# A nanobody against an AMP-binding protein

The target was an AMP-binding protein from Phenylobacterium sp.

Target sequence: MGNLYDLLASRFPADRARPCFLLSDKTRISYGALEDAAGRVAARLIADGVTPGDRVALQAQKSPQAIMIYLGVLKAGAVFLPLNAAYTPAEVDVFLKDAEPAVLITDPQ

Starting nanobody, numbered sequentially along the chain: QVQLQESGGGSVQAGGSLKLSCAASGRPFIILSVGWFRQAPGQDREFVATISFVGRTSYADSVKGRFTISRDNAKNTGYLQMNSLKPEDTAVYYCAAANHTRTRREDLYLYWGQGTQVTVSS

The predicted pose of the binder on its target:
């Protein structure tokens, strides 16, 4: 097991329909849907030229989508770097100079 | 929504120089790469140069040693210094912004300017 995603996914229930999240509007996200989303994120990153060991930063609020991105980054063999959604422009500048991520994913805001 | 506006295009004699600017405005989008692309009449748009947030650059072979890309992150502005211009450099030049560092791939650039004409006469 050389990929953290494989370790995490090995702990998912065999029943893919089992709910992982129950959202406030009572929408359910299954473990299977989570795996499928992670796969799509990983495939997109790889198609965009991300290779194992590349750093992928995400600046977003906590959400199921943020978790899907996190898992997809891991599945692609990349390094996940969380960026606090409340960082000031100066804090983001310091982070980018230190980390030099290959990709930065942000909310449109 | 990031908006990009090129300036500095124009006509120049072969051997001359021009400096293009690319000003970014609108809602903040962190620009990991500023890229310049160009399109001559009847040809596909081609990569010219790209620069990362920390200043790492990459150039098309056809412009290496003649063009210099730079950026000023405080002003949200990119630049392309074009020296020793040749008639084959005649094109519309586009500025673009990407969330991938130092990428040459046109399809990874999310925001594009309207273009500025550069004409190099013999």
């Amino acid at each position: 097991m050389g990929n953290l995603y494989d370790l995490l996914a090995s702990r998912f229930p065999a029943d893919r329909a089992r709910p992982c999240f129950l959202l406030s509007d009572k929408t359910r996200i299954s473990y299977g849907a989570l795996e499928d989303a992670a796969g799509r994120v990983a495939a997109r990153l790889i198609a965009d030229g991300v290779t194992p060991g590349d750093r992928v930063a995400l600046q977003a609020q906590k959400s199921p989508q943020a978790i899907m991105i996190y898992l997809g980054v891991l599945k692609a063999g990349a390094v996940f770097l969380p960026l606090n959604a409340a960082y000031t422009p100066a804090e983001v500048d310091v982070f980018l100079k230190d980390a030099e991520p290959a990709v930065l994913i942000t909310d449109p805001q | 929504q990031v908006q990009l506006q090129e300036s500095g295009g124009g006509s120049v004699q072969a051997g001359g120089s021009l400096k293009l600017s690319c000003a970014a405005s609108g809602r903040p989008f962190i620009i990991l790469s500023v890229g310049w692309f160009r399109q001559a009449p009847g040809q596909d748009r081609e990569f010219v140069a790209t620069i990362s947030f920390v200043g790492r650059t990459s150039y098309a072979d056809s412009v290496k040693g003649r063009f210099t890309i730079s950026r000023d992150n405080a002003k949200n502005t990119g630049y392309l210094q074009m020296n020793s211009l040749k008639p084959e450099d005649t094109a519309v030049y586009y500025c673009a912004a990407a969330n991938h560092t130092r990428t040459r791939r046109e399809d990874l650039y999310l925001y594009w300017g309207q273009g500025t004409q550069v004409t190099v006469s013999s």

All structures and changes in binding described here were predicted by computation, not measured.

## The central face and the strand edge

Step 1 combined L32->D in CDR1 with R105->N in CDR3, and predicted binding deteriorated sharply. Binder L32 had rested on target L96, V103 and L104, while R105 had hydrogen-bonded to the backbone of target A47 and lain against D48. The variant could not be placed reliably on the target. A charge on that hydrophobic surface was a plausible cause, although either mutation could have contributed.

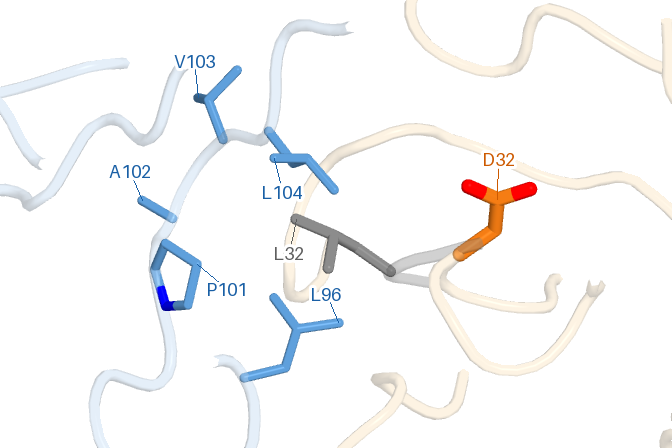
L32->D overlaid on the earlier pose near target L96, V103 and L104, with the old side chain gray, the new one orange and target residues blue. These views use one predicted model apiece and draw its polar contacts as dashes; the discussion ignores those that don't recur across predictions.

Step 2 introduced H100->R and T101->P in CDR3, a variant expected to bind far less tightly than the working design. Binder H100 had contacted target D48 and V103, and T101 had made a backbone hydrogen bond with target A102. No dependable binding mode emerged. Proline lacks an amide hydrogen and restricts the backbone, so it may have disrupted this pairing, but its effect was not separated from the arginine's.

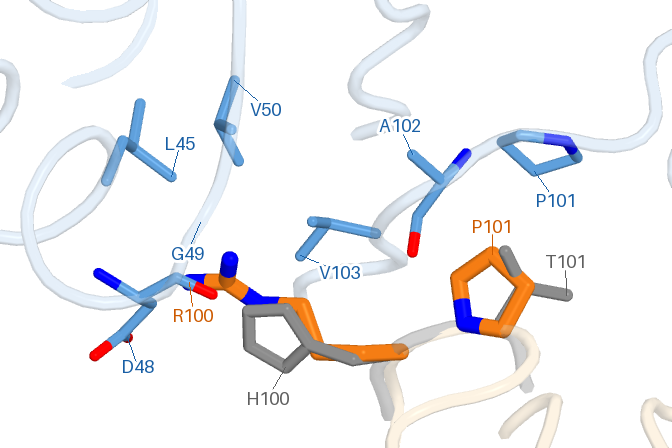
H100->R and T101->P overlaid on the earlier pose near target D48, A102 and V103.

## CDR1 and CDR2 along the target helix

In step 3, the I30->W variant showed poorer predicted recognition of the target. Binder I30 had touched target V92 and L104. Tryptophan reached P89, V92 and L96 on the helix and hydrogen-bonded to D93, but lost L104 on the strand. The new contacts apparently did not repay the cost of accommodating a large ring.

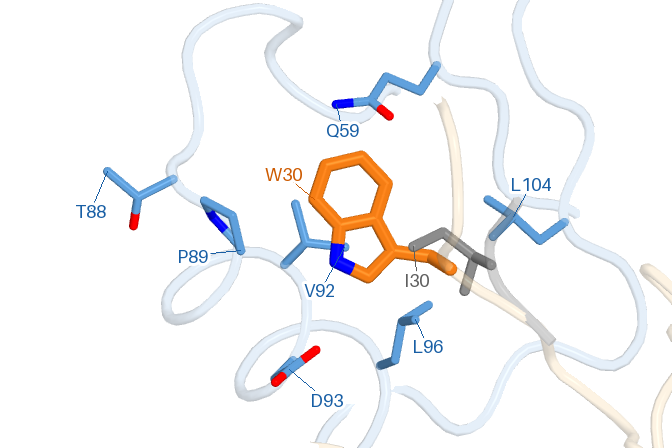
I30->W beside target P89, V92, D93, L96 and L104.

Step 4 examined F29->N, and the result was a predicted gain over the working design. Binder F29 had only grazed target T106, whereas asparagine lay in light contact with P89, V92, D93, L96 and L104. Meanwhile, binder I30 left target V92 and L104 for T106. The benefit may therefore have come from a repositioning of CDR1 more than from any single contact. The mutation was carried forward.

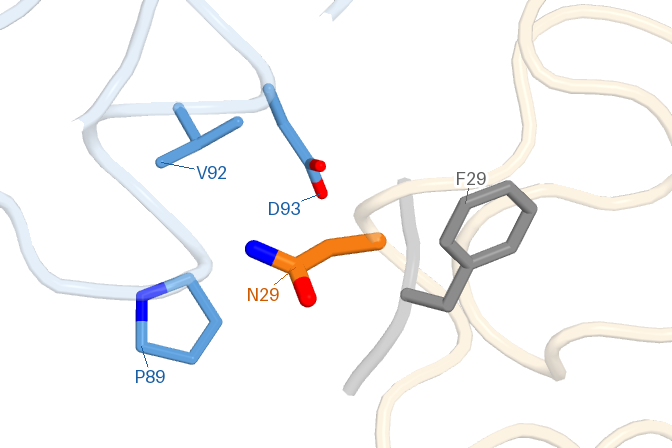
F29->N near target P89, V92 and D93, with the old binder overlaid on the new pose.

For step 5, I30->T with F53->D, the prediction was much weaker binding. Binder I30 had contacted target T106, and F53 in CDR2 had covered D93, L96 and K97. The variant had no reliable placement. Aspartate removed the ring and brought a negative charge toward target D93, a likely penalty, though threonine may have shared responsibility.

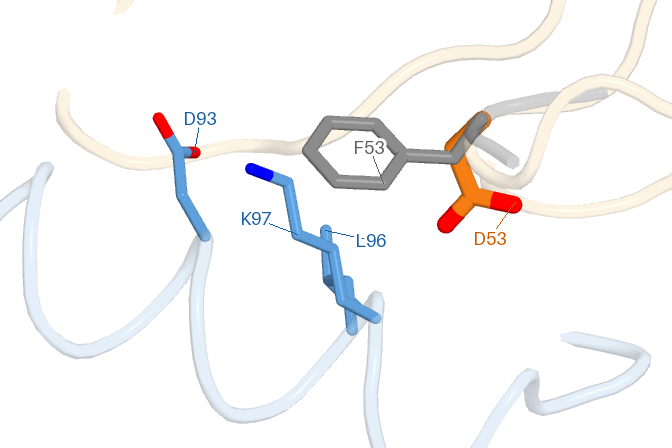
F53->D overlaid on the earlier pose near target D93, L96 and K97.

Carrying F53->Y and A98->S in step 6, the binder formed a stronger predicted interaction than the working design. Tyrosine kept the ring's contacts with target D93, L96 and K97 and added a hydrogen bond to D93. Binder position 98 made no lasting target contact as either alanine or serine. The hydroxyl of Y53 offered the simpler explanation, but an indirect contribution from S98 could not be excluded. Both mutations entered the working design.

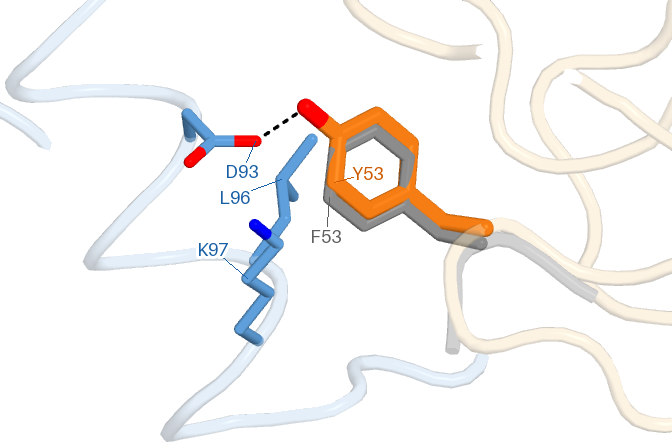
F53->Y beside target D93, L96 and K97.

## The hydrophobic patch and its neighbours

After N29->F and L32->E in step 7, predicted binding fell steeply. In the working design, binder N29 now rested on target V92, and L32 on L96, P101, V103 and L104. The variant yielded no trustworthy complex. Since F29 had been compatible with a modelled complex at the start, suspicion fell mainly on the glutamate.

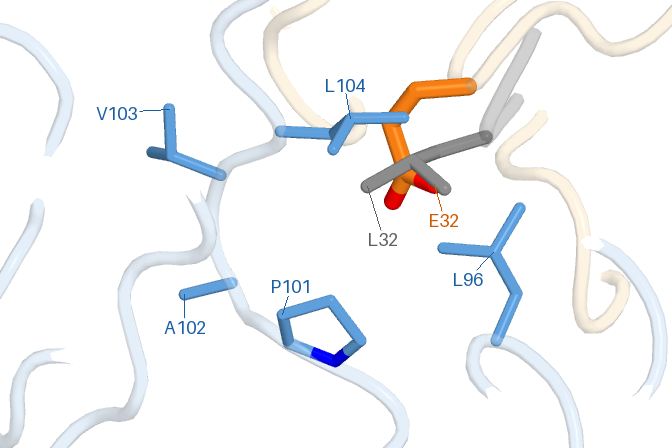
L32->E near target L96, P101, V103 and L104.

Step 8 tested L32->D alone, and this variant was expected to bind far more weakly. Again no reliable binding mode was found, showing that an acid at this position was sufficient for a large predicted loss. A carboxylate sheds water at considerable cost, and the nonpolar target side chains around binder L32 could offer it little in return.

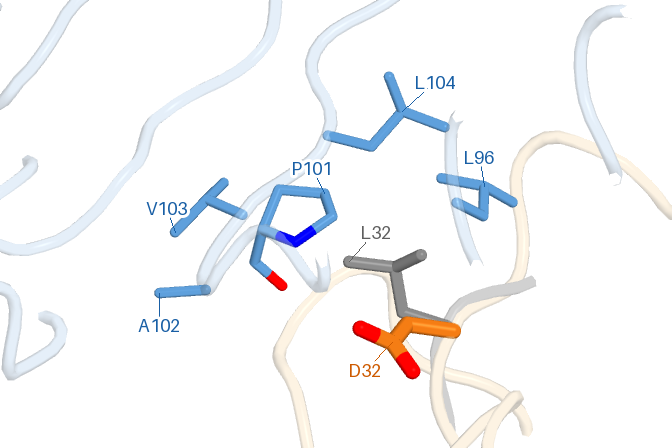
L32->D overlaid on the earlier pose near target L96, P101, V103 and L104.

With N29->S and N99->Y in step 9, predicted recognition was poorer. Binder S29 lost target V92, and I30 moved back from target T106 to V92. In CDR3, Y99 preserved the backbone pairing with target L104 and lay against L104 and T106, but lacked the asparagine side chain's hydrogen bond to the L104 backbone. Either that loss or the CDR1 shift could have mattered.

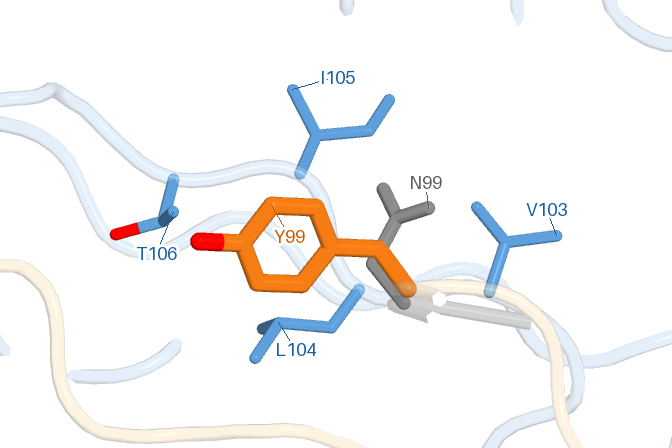
N99->Y beside target V103, L104, I105 and T106.

Step 10 examined L32->F and gave a predicted loss relative to the working design. Phenylalanine touched the same target residues as leucine, but binder I30 lost its contact with target T106. Hydrophobicity alone was thus not enough: the larger, flatter side chain probably fitted less well and disturbed the loop.

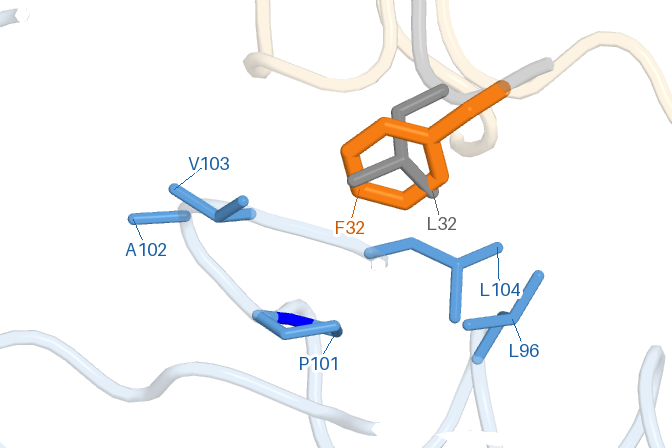
L32->F against target L96, P101, V103 and L104.

## The rim of the interface

For step 11, H100->K, the computed verdict was weaker binding. Lysine retained the histidine's contacts with target D48 and V103 and added a salt bridge to D48, so the contacts did not explain the result. Exposed salt bridges often contribute little, because water competes for both charges and a flexible side chain must be immobilized.

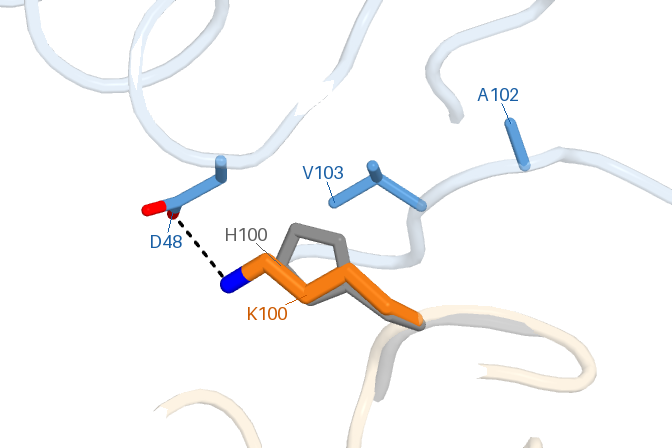
H100->K beside target D48, A102 and V103.

Carrying N29->K and R105->S in step 12, the binder formed a weaker predicted interaction. Binder K29 left target V92 and only brushed T106, while S105 lost the arginine's hold on target A47 and D48. Binder I30 also returned from target T106 to V92, and L32 lost target P101. With both CDR1 and CDR3 affected, the cost could not be assigned to one mutation.

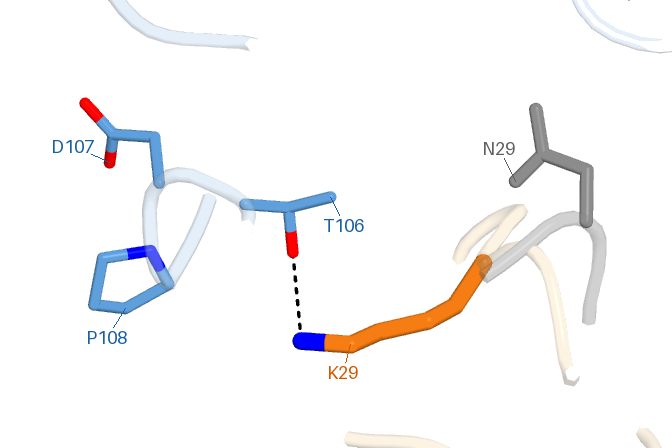
N29->K near target T106, D107 and P108, with the old binder overlaid on the new pose.

After L32->W and Y53->H in step 13, predicted binding deteriorated greatly. Binder L32 and Y53 had both leaned on target L96, with Y53 also hydrogen-bonding to D93, and the variant could not be positioned with confidence. Tryptophan may have crowded a site where phenylalanine was already unfavorable, while the shorter histidine may have been a poor substitute on the helix.

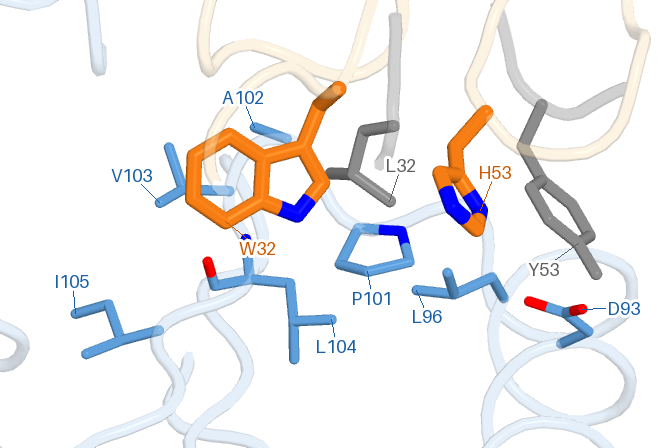
L32->W and Y53->H near target D93, L96, V103 and L104.

Step 14 paired V54->R in CDR2 with T101->Y, and the variant was expected to bind less tightly. Binder R54 kept the valine's contacts with target K97 and E100, adding a hydrogen bond to the K97 backbone and a salt bridge to E100. Binder Y101 kept the pairing with target A102 and also touched and hydrogen-bonded to E100. These additions did not account for the loss. Binder R56 already paired with target E100, so further partners may have had little to offer.

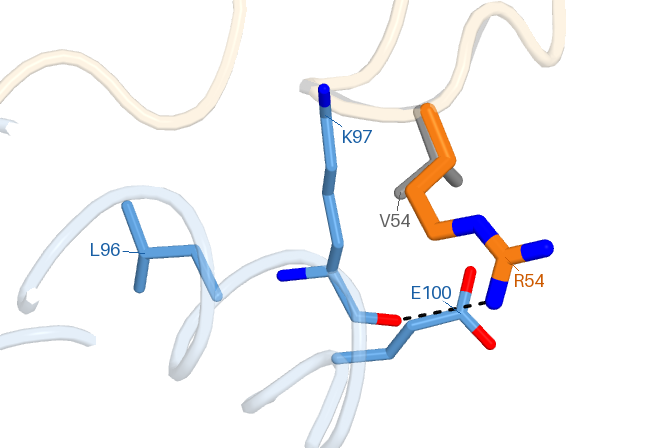
V54->R beside target L96, K97 and E100.

In step 15, T101->Y alone also gave poorer predicted recognition. The backbone bond and packing with target A102 survived, but binder R27 lost its hydrogen bond to the backbone of target Q109. Threonine favors an extended backbone, which may have suited this segment better. Tyrosine could therefore have explained the previous loss, leaving the effect of V54->R unresolved.

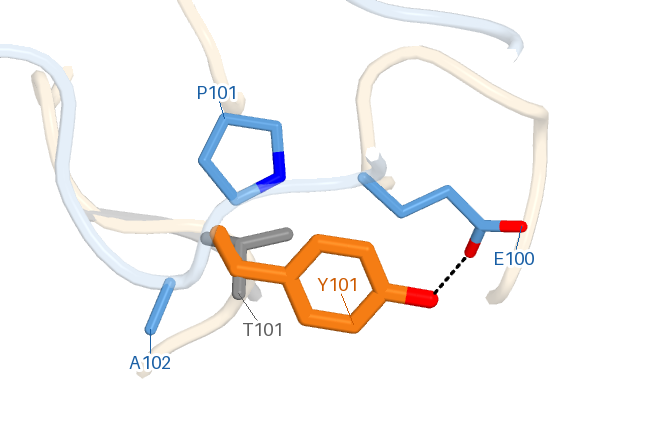
T101->Y beside target E100, P101 and A102.

## Outer loop contacts and the helix face

Step 16 examined R27->K with R105->G, and the result was a predicted loss. In CDR1, R27 had hydrogen-bonded to the backbones of target D107 and Q109, whereas lysine engaged only Q109. Binder G105 gave up target A47 and D48. Arginine's broad guanidinium group suits backbone carbonyls, and either substitution may have loosened an edge of the interface.

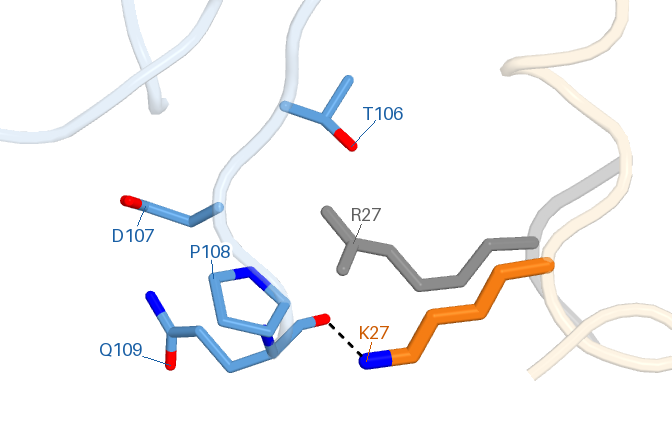
R27->K near target T106, D107, P108 and Q109.

For step 17, N29->I with Y53->S, the prediction was far weaker binding. Neither new side chain maintained contact with the target, and binder L32 lost target P101. Serine kept a hydroxyl but was presumably too short to reach target D93 or cover L96 and K97. Isoleucine's failure to retain target V92 may have added to the loss.

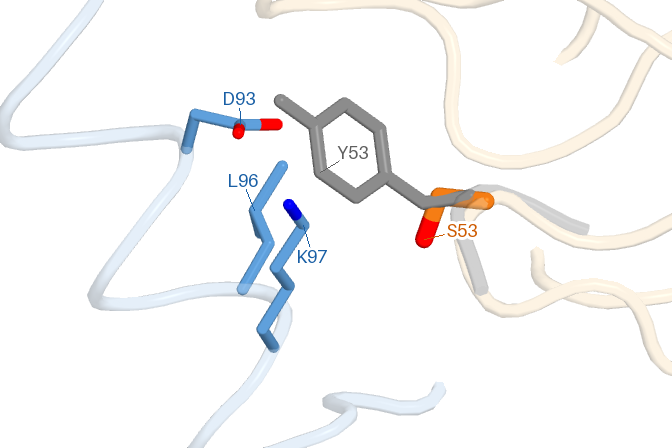
Y53->S near target D93, L96 and K97.

Carrying Y53->F and L108->F in step 18, the binder formed a much weaker predicted interaction. Binder Y53 had hydrogen-bonded to target D93, and L108 in CDR3 had rested on target D48. No reliable complex was obtained. Earlier designs had accommodated F53, which suggested trouble from the added bulk at position 108, although that mutation was never tested alone.

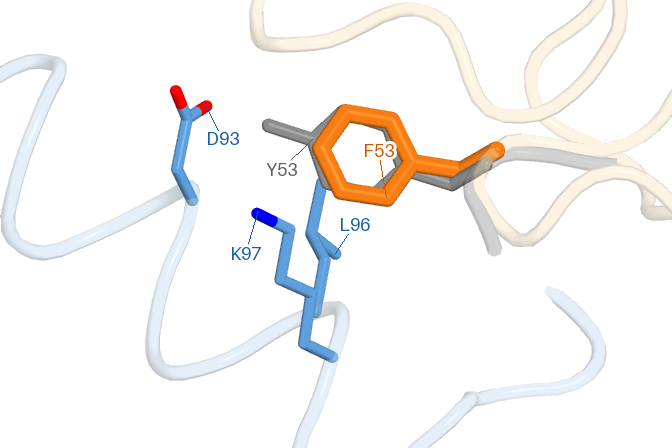
Y53->F near target D93, L96 and K97.

## What the target favored

The best design was the one reached in step 6, carrying F29->N, F53->Y and A98->S. It was predicted to bind far better than the starting nanobody, with a confidently modelled interface.

Final sequence: QVQLQESGGGSVQAGGSLKLSCAASGRPNIILSVGWFRQAPGQDREFVATISYVGRTSYADSVKGRFTISRDNAKNTGYLQMNSLKPEDTAVYYCAASNHTRTRREDLYLYWGQGTQVTVSS

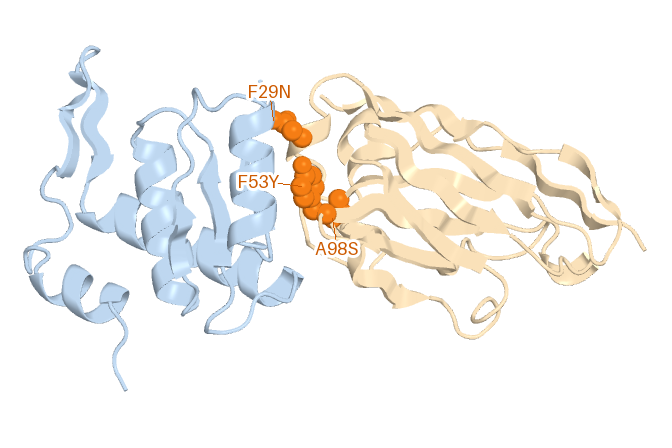
The final complex, with the target pale blue, the binder pale orange and the side chains that differ from the start as orange spheres.

The predictions favored a medium-sized aliphatic side chain, leucine, at binder position 32, against target L96, P101, V103 and L104. At binder position 53 they favored an aromatic ring over target L96 and K97, with tyrosine also able to hydrogen-bond to D93. In CDR1, the preferred arrangement placed a small polar N29 by target V92 and I30 by target T106.

In CDR3, the predictions favored keeping N99 and T101, whose backbones paired with target L104 and A102, and H100 and L108 against target D48. At the edges, binder arginines 27 and 105 bonded to the target backbone and R56 paired with target E100, although none was tested alone.

The predictions argued against acids at binder position 32, larger aromatic rings at 30, 32 and 101, and, less certainly, removal of the ring at 53. Added salt bridges brought no predicted gain in the variants that formed them, suggesting that close fit and preserved backbone bonds mattered more than extra charge.